The target is a DUF424 family protein from the TACK group.

Target sequence (residues written without a prefix): MSRDIFYVDIRYSPRYGQFITVYDKDVKERHEVFKDKTYTKIVNKDELIQLFKSSISIILYGKKCIEIGIKERFIHPDAVAKQYGVEVAIYIDTRRS

Starting antibody Fv (heavy chain H: and light chain L:, each numbered sequentially): VH: QVQLVQSGAEVKKPGSSVKVSCKASGGPIFLLAISWVRQAPGQGLEWMGWILQIQGLENYAQKFQGRVIITADESSNTAYMELNSLKSEDTAVYYCAKVDGFSSRRREPKVTQAFDIWGQGTMVTVSS VL: DIVLTQTPLSLPVSLGDQASISCRSSQSLLKSNGNTSLHWYLQKPGQSPKLLIYKVSNRASGVPDRFSGSGSGTDFTLKISRVEAEDLGVYFCSQSPLYTPFTFGAGTKLELK

Predicted complex (target, then binder):
């Protein structure tokens, strides 16, 4: 019954398409580095997965959104690291080159 | 397959600046994480910084913070490293290298987290 | 910053010898998730470095199985079971968790006696 929400900043390159930054709820609301970062919308898990599929690049901050990225096979577990004490992972769709 | 080709050797005077180019082929530079590493004659490797332009991410080694500027130009598919206020100690071969630290396909079998593709190097000599 | 100390700095060999190169880290490289981003590069004379071993023990594509890596925590070893002429050059260990400073060992020159 999780009501997990995610903060998403959606950006667009006319040449390359949509790219997004995703924050877990607690990261965006509580973390000293990320609390003041801009965002476009707040989404649930199903909406987040649709955004993954339509994005050429994804950056994920937080354990929950990264777990979704791994399960949906955008994020390789070996590519997960930490920055500012928060898990971070990046997906880049190089097939569009 | 991605390839990286760098600009030619340069001779510079102390106090000047140098800007080394790294042209990518086989993929758009905008989507690549490009790192710069230097090697003084007979010495080891020293990381300078990296850029990932699509996400607006940059990271610089503390030693070079304030002296190095790493950029990329989409239209020429070229990354640049500019080093300012040159000293004789900056005489080195400068390499660009692709970082393999990010997921790039949905069923990618591995991510090495290493520098998997290197440019040929650019010798920069700083002498009076 | 993490300091990597390689020993020896020069390793004279005859072709066919076994060779062993050590890399010691000033801090444990073992992450809480079990990953260790310790890599080895070979720089042949006049060439750019090339990735040889990644994440302690994994051979890069095209690297012969005479190369092996091992170790954990702070102590890591690269071994060459039978040195060939194409193996001569300088070997660097490296640690590179992409969101923190990359560092390299000083290098080990593998050269003929």
């Amino acid at each position: 019954m999780s009501r997990d929400i995610f903060y998403v900043d959606i950006r667009y390159s006319p040449r390359y398409g949509q790219f997004i930054t995703v924050y877990d709820k607690d990261v965006k609301e509580r973390h000293e580095v990320f609390k003041d970062k801009t965002y476009t919308k707040i989404v649930n898990k199903d909406e987040l997965i649709q955004l993954f599929k339509s994005s050429i690049s994804i950056i994920l901050y937080g354990k929950k959104c990264i777990e979704i990225g791994i399960k949906e096979r955008f994020i390789h577990p070996d590519a997960v690291a930490k920055q500012y004490g928060v898990e971070v992972a990046i997906y880049i769709d190089t097939r569009r080159s | 397959q991605v390839q990286l080709v760098q600009s030619g050797a340069e001779v510079k005077k102390p106090g000047s600046s140098v800007k080394v180019s790294c042209k990518a082929s086989g993929g758009p530079i905008f989507l690549l994480a490009i790192s710069w590493v230097r090697q003084a004659p007979g010495q080891g490797l020293e990381w300078m910084g990296w850029i990932l332009q699509i996400q607006g991410l940059e990271n610089y080694a503390q030693k070079f913070q304030g002296r190095v500027i790493i950029t990329a130009d989409e239209s020429s598919n070229t990354a640049y490293m500019e080093l300012n206020s040159l000293k004789s100690e900056d005489t080195a071969v400068y390499y660009c290298a692709k970082v393999d630290g990010f997921s790039s396909r949905r069923r990618e079998p591995k991510v090495t987290q290493a520098f998997d593709i290197w440019g040929q190097g650019t010798m920069v000599t700083v002498s009076s | 910053d993490i300091v990597l100390t390689q020993t020896p700095l020069s390793l004279p060999v005859s072709l066919g010898d076994q060779a062993s190169i050590s890399c010691r880290s000033s801090q444990s490289l073992l992450k809480s998730n079990g990953n260790t981003s310790l890599h080895w590069y070979l720089q042949k004379p006049g060439q750019s470095p090339k990735l040889l071993i990644y994440k302690v023990s994994n051979r890069a594509s095209g690297v012969p199985d005479r190369f092996s890596g091992s170790g954990s925590g702070t102590d890591f070893t690269l071994k060459i079971s039978r040195v060939e002429a194409e193996d001569l050059g300088v070997y660097f260990c490296s640690q590179s968790p992409l969101y923190t400073p990359f560092t390299f060992g000083a290098g080990t020159k593998l050269e003929l006696k």

All structures and binding effects here come from computer prediction, not from experiments.

Trial 1 makes three swaps in the starting design, the initial reference: H:G26→F, H:S103→N and L:Y99→N. H:G26 has no steady contact, and L:Y99 rests on A81, Q83 and V88. H:S103, in CDR-H3, touches I75 and Y91, hydrogen-bonds to the H76 backbone and pairs its own backbone with I90 and I92. The set is predicted to weaken binding and is dropped. H:N103 keeps those bonds and H:F26 stays unengaged, but L:N99 gives up most of the tyrosine's packing, one plausible cost.

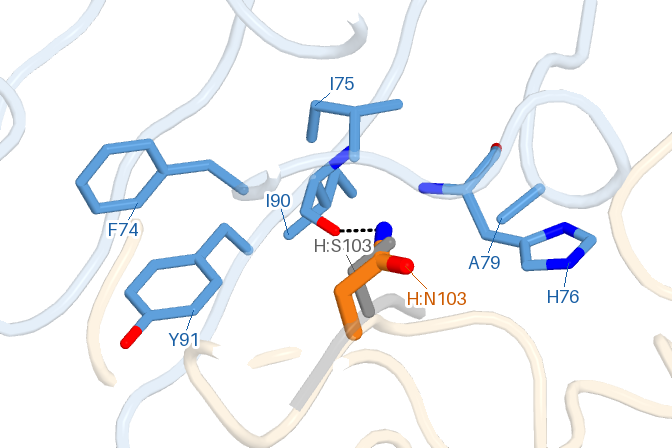
H:S103→N near F74, H76 and Y91, with the old side chain gray, the new one orange and target residues blue. Each close-up shows one of several predicted models, with close polar atoms joined by dashes; some don't hold up in repeat predictions, and the text doesn't count them.

Trial 2 is H:Q113→R, at a CDR-H3 glutamine bonded to the D78 backbone. The swap is predicted to be tolerated, with no gain, so the reference stays. Arginine bonds to the A79 backbone instead, apparently an even trade.

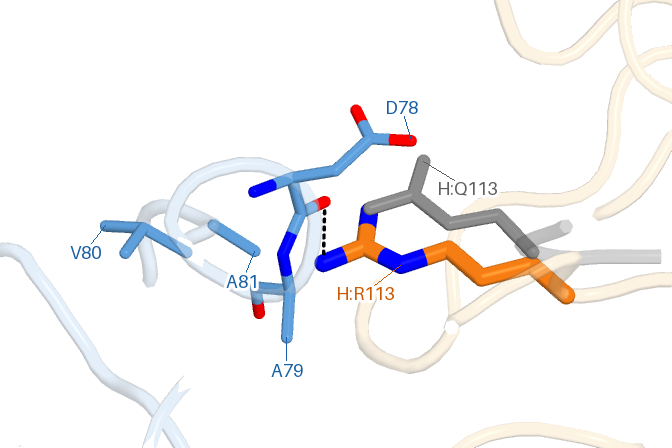
H:Q113→R beside D78 and A79.

Trial 3 combines H:I54→F, H:F102→I and H:R106→E. The old residues lie against F19 and S57, I90 and I92, and R73 and F74, respectively. This is expected to be a much weaker binder and is discarded. H:F54 reaches R11 and F19, but H:I102 and H:E106 lose steady contact, and H:S103 loses bonds to H76 and I90. A loosened CDR-H3 is the likely cause.

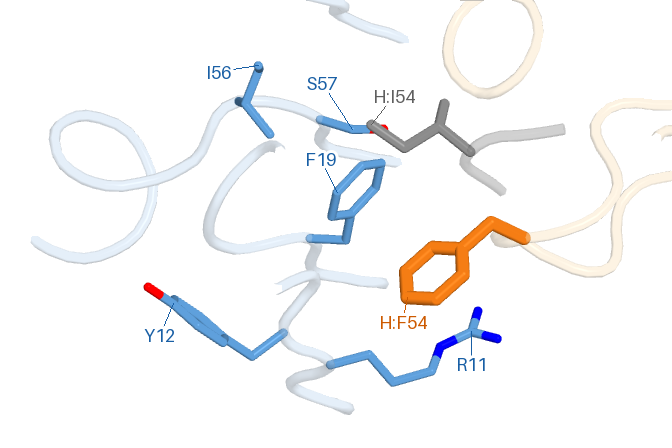
H:I54→F near R11, F19 and S57.

Trial 4 tests H:S103→W alone, replacing the serine bonded to H76, I90 and I92. It is predicted to impair binding and is not kept. Tryptophan covers I90, I92 and T94 without those hydrogen bonds, while H:F102 loses its packing. The ring probably cannot fit where serine sits.

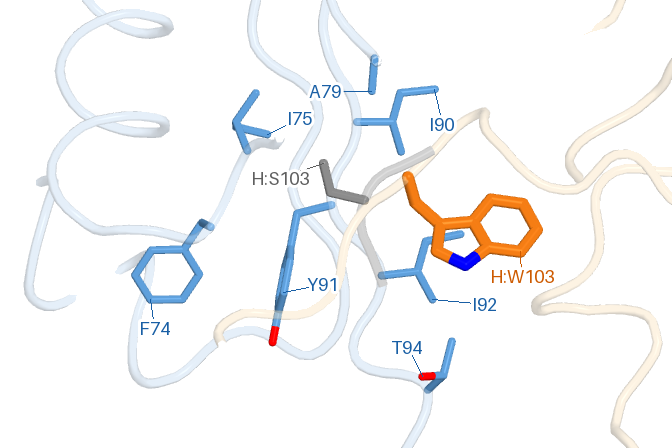
H:S103→W among I90, Y91, I92 and T94.

In trial 5, H:S103→M replaces the same serine, and H:Q55→D replaces a CDR-H2 residue that bonds to R11 and S57 and touches I59. The pair is far inferior by the score and is dropped. H:D55 loses the R11 bond and H:M103 only grazes I92, so both may contribute.

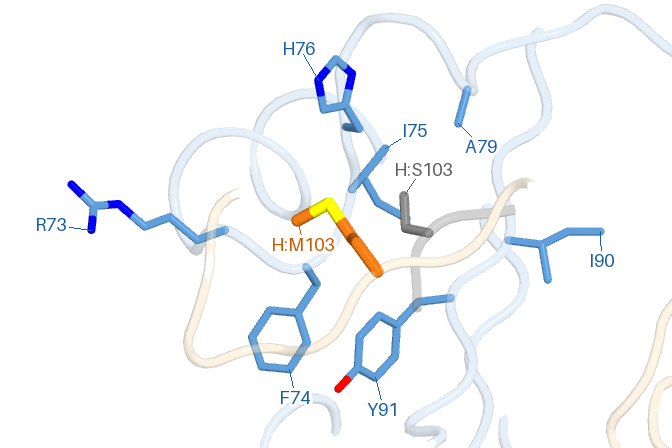
H:S103→M near I75, H76 and Y91.

Trial 6 brings H:L57→M, H:S103→D and H:S104→I. The leucine skims I59 and I90, H:S103 holds its backbone bonds, and H:S104 touches T94. The combination is predicted to be damaging, and the reference stands. H:M57 gains packing, but H:D103 moves to T94, near the like-charged D93, while H:I104 lands on F74, I75 and H76. The loop seems to slip out of register.

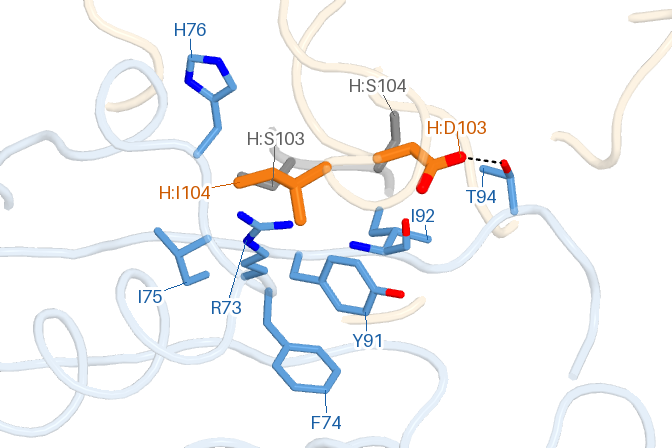
H:S103→D and H:S104→I near F74, I75, H76 and T94.

Trial 7 pairs H:F30→W, which contacts Y16 from CDR-H1, with H:F102→G, which covers I90 and I92. Predicted binding weakens, so neither is kept. Both new residues make only marginal contact, and H:S103 loses its pairing with I90. Glycine probably leaves that hydrophobic patch uncovered and the loop more flexible.

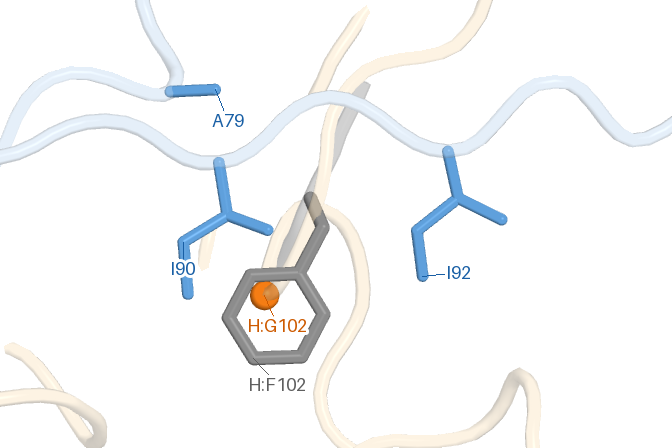
H:F102→G beside I90 and I92.

Trial 8 is H:L57→F, at the CDR-H2 leucine that only brushes I59 and I90. It is predicted to improve binding and becomes the reference. The ring meets Q83, and H:Q55 trades its R11 bond for bonds to Y61 and Q83, although H:L52 loses its packing. A larger side chain may better fill this edge of the interface.

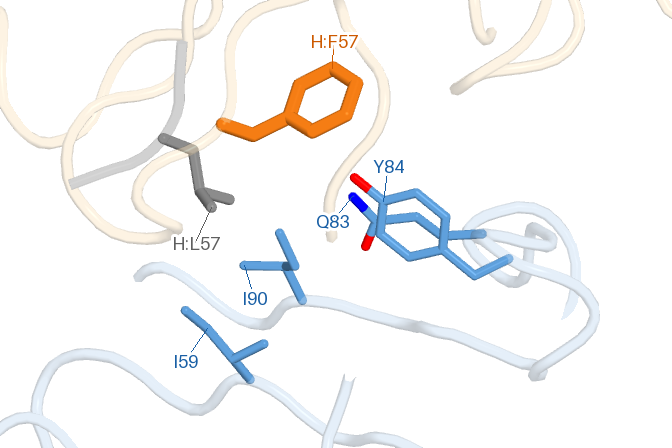
H:L57→F near I59, Q83 and I90.

Trial 9 makes H:F30→I, H:Q55→R and L:N35→T. In the reference, H:F30 grazes F19, H:Q55 touches I59 and bonds to Y61 and Q83, and L:N35 bonds to D78. The trio is predicted to strengthen binding and is carried forward. H:R55 lies along F19, S57 and I59, bonding to T21, S57 and the I20 backbone. H:I30 meets Y16, while L:T35 loses the D78 bond. Arginine's long stem and multiple donors look like the main gain, though this trial does not isolate them.

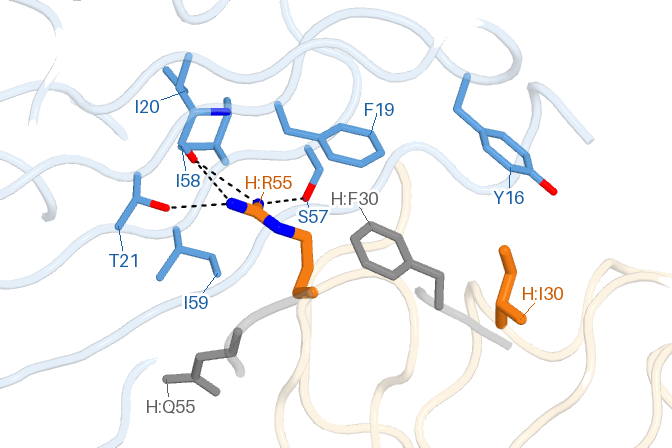
H:Q55→R and H:F30→I with Y16, F19, I20, T21, S57 and I59.

Trial 10 tries H:F102→L, H:E108→H and L:N33→G. The phenylalanine covers I90 and I92, H:E108 brushes H76, and L:N33 brushes P77 and D78. The result is inferior by the score and is set aside. H:H108 gains a backbone bond to H76, but H:L102 reaches only I90 and L:G33 has no steady contact. Reduced coverage may explain it.

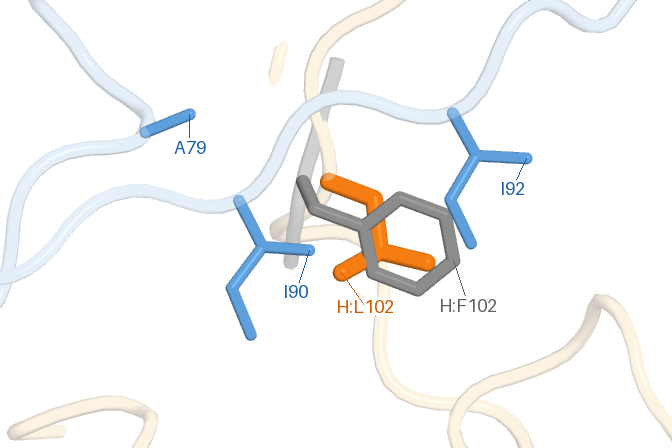
H:F102→L beside I90 and I92.

Trial 11 is H:S104→T, where serine touches T94 and bonds to it through the backbone. Predicted binding is essentially unchanged, and the reference stays. Threonine preserves the backbone pairing, so its extra methyl seems to matter little.

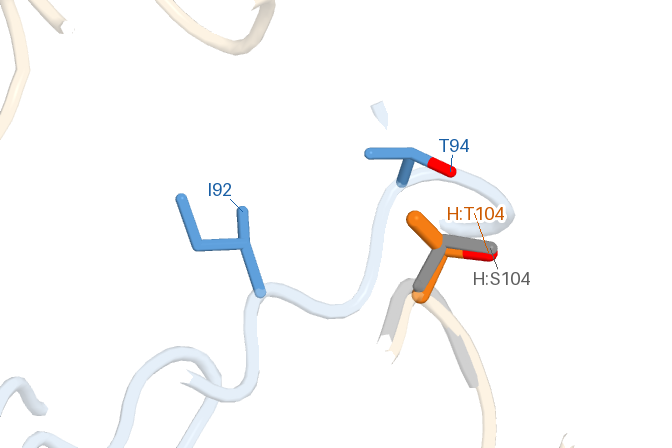
H:S104→T next to I92 and T94.

Trial 12 combines H:R55→Q, at the arginine bonded to I20, T21 and S57, with H:R105→E, which lies against R95. They are predicted to impair binding severely and are dropped. Glutamine bonds to R11 and S57 but misses F19, I20 and T21, which likely matters. H:E105 forms no salt bridge despite the nearby target arginines.

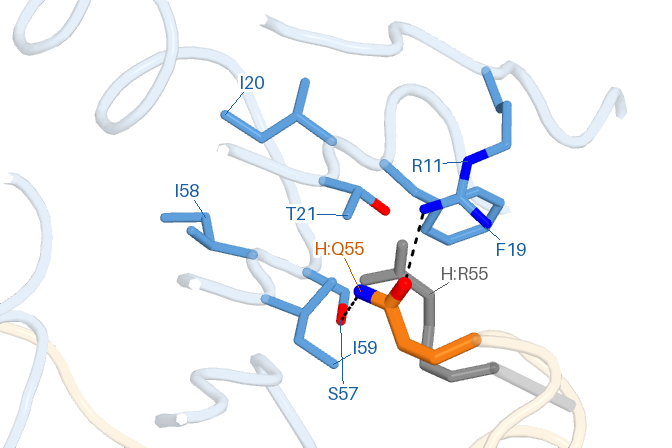
H:R55→Q near R11, F19, T21 and S57.

Trial 13 makes H:I30→F, H:G101→L and H:R107→Y. H:I30 touches Y16, H:G101 skims A79, and H:R107 pairs backbones with the like-charged R73. The set is predicted to be neutral and is not adopted. Each position keeps much the same contacts, and removing the charge repulsion brings no visible benefit.

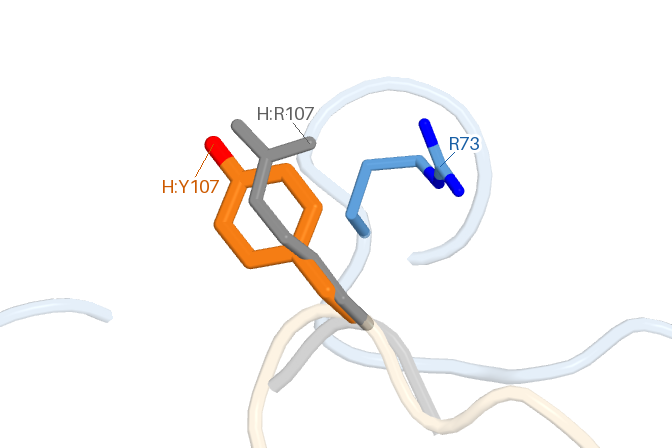
H:R107→Y beside R73.

Trial 14 joins H:G101→Y, at the glycine skimming A79, to H:S104→T, at the serine paired with T94. This is expected to be a stronger binder and becomes the reference. Tyrosine spreads over A79 and A81, while threonine keeps the pairing. Since H:S104→T alone was neutral, the ring covering these small hydrophobic residues probably supplies the gain.

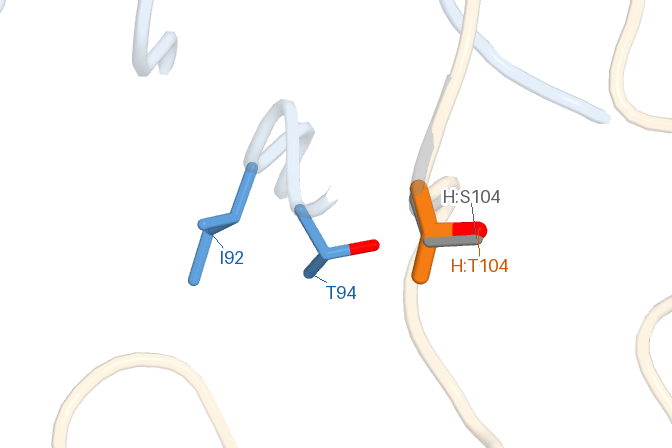
H:S104→T with I92 and T94.

Trial 15 tests H:R55→N alone, at the residue spanning F19, I20, T21, S57 and I59. It is predicted to be highly damaging, so arginine stays. Asparagine retains only the I59 contact and seems too short to reach the hydrogen-bond partners.

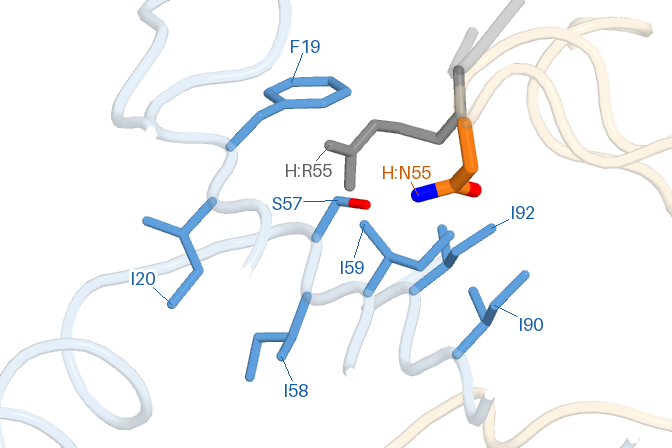
H:R55→N near F19, S57 and I59.

Trial 16 makes H:R55→I at that same site, plus H:T104→N and H:R105→I, whose old residues contact T94 and R95. Predicted binding weakens sharply, and all are discarded. H:I55 touches I59 and I90 but has no polar tip, and the other two make only glancing contacts. Hydrophobic packing apparently cannot replace the lost hydrogen bonds.

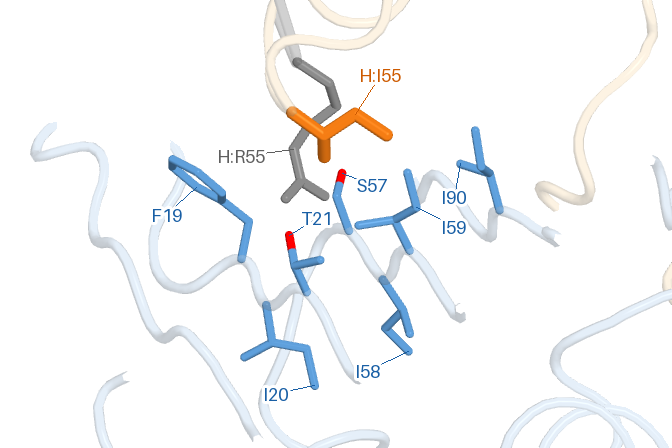
H:R55→I near T21, S57, I59 and I90.

Trial 17 tries H:I30→V, H:F102→Y and L:L98→R, replacing contacts with Y16, I90 and A81, respectively. The design is far inferior by the score and is dropped. H:V30 mostly leaves Y16, H:Y102 covers I90 and I92, and L:R98 forms a salt bridge with E87 but approaches K63. These mixed changes do not clearly explain so large a loss.

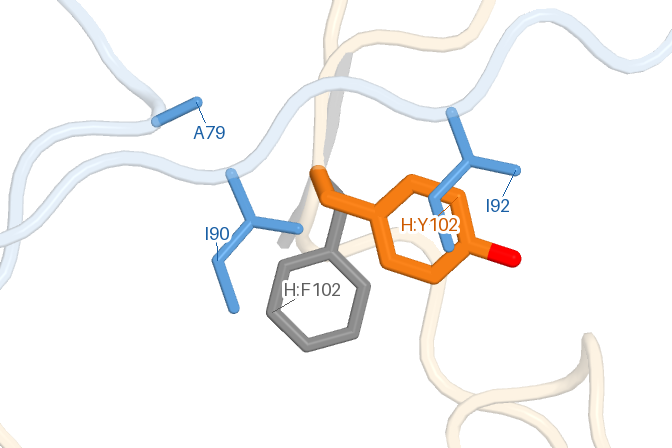
H:F102→Y beside I90 and I92.

Trial 18 pairs H:F102→L, which touches I90, with H:S103→Q, which bonds to the backbones of F74, H76, I90 and I92. It is expected to be a much weaker binder, and the reference stands. Leucine still touches I90. Glutamine bonds along the backbone from R73 to H76 but loses the I90 pairing, so extra hydrogen bonds may not make up for a poorer fit.

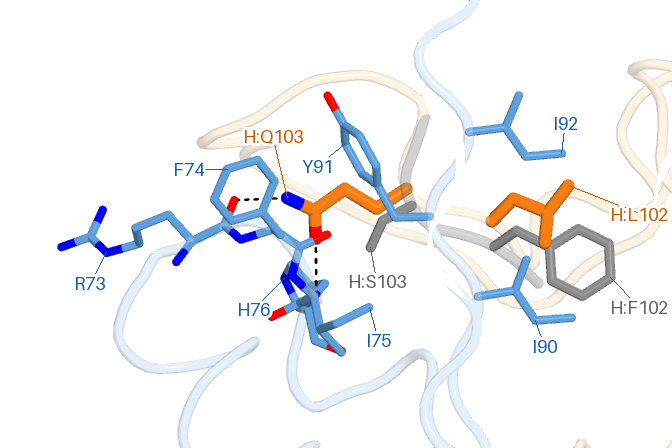
H:S103→Q and H:F102→L near F74, H76, I90 and I92.

The best design comes from trial 14 and carries H:F30→I, H:Q55→R, H:L57→F, H:G101→Y, H:S104→T and L:N35→T. It is far superior to the start by the score, and its interface is predicted with confidence.

Final sequence: VH: QVQLVQSGAEVKKPGSSVKVSCKASGGPIILLAISWVRQAPGQGLEWMGWILQIRGFENYAQKFQGRVIITADESSNTAYMELNSLKSEDTAVYYCAKVDYFSTRRREPKVTQAFDIWGQGTMVTVSS VL: DIVLTQTPLSLPVSLGDQASISCRSSQSLLKSNGTTSLHWYLQKPGQSPKLLIYKVSNRASGVPDRFSGSGSGTDFTLKISRVEAEDLGVYFCSQSPLYTPFTFGAGTKLELK

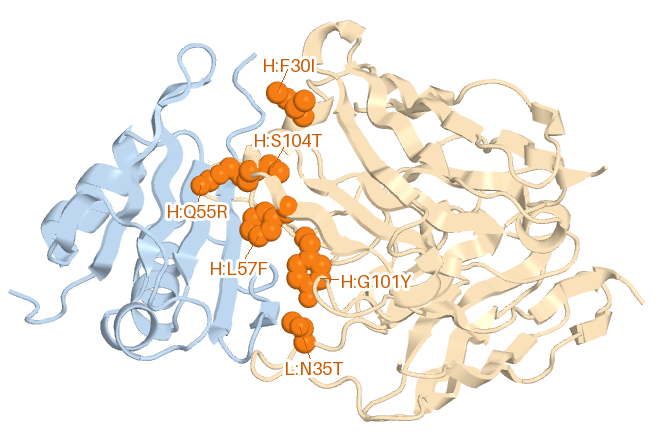
The final complex, with the target pale blue, the binder pale orange and side chains that differ from the start as orange spheres.

The predictions favor a CDR-H3 that pairs its backbone with I90, I92 and T94. That means a small serine at H:103, where every design with a replacement fared worse, and serine or threonine at H:104. In CDR-H2 they favor arginine at H:55, long enough to lie across F19 and I59 and polar enough to bond to I20, T21 and S57.

Around these anchors, aromatic rings suit the hydrophobic surface: phenylalanine at H:57 by I59 and I90, tyrosine at H:101 over A79 and A81, and phenylalanine at H:102, though that position was never varied alone. Isoleucine or phenylalanine at H:30 can cover Y16, and H:107 and H:113 appear more forgiving. The predictions argue against bulk at H:103 and against shorter or nonpolar residues at H:55. They also give no support to adding acids at H:105 or H:106 simply because the target has arginines nearby.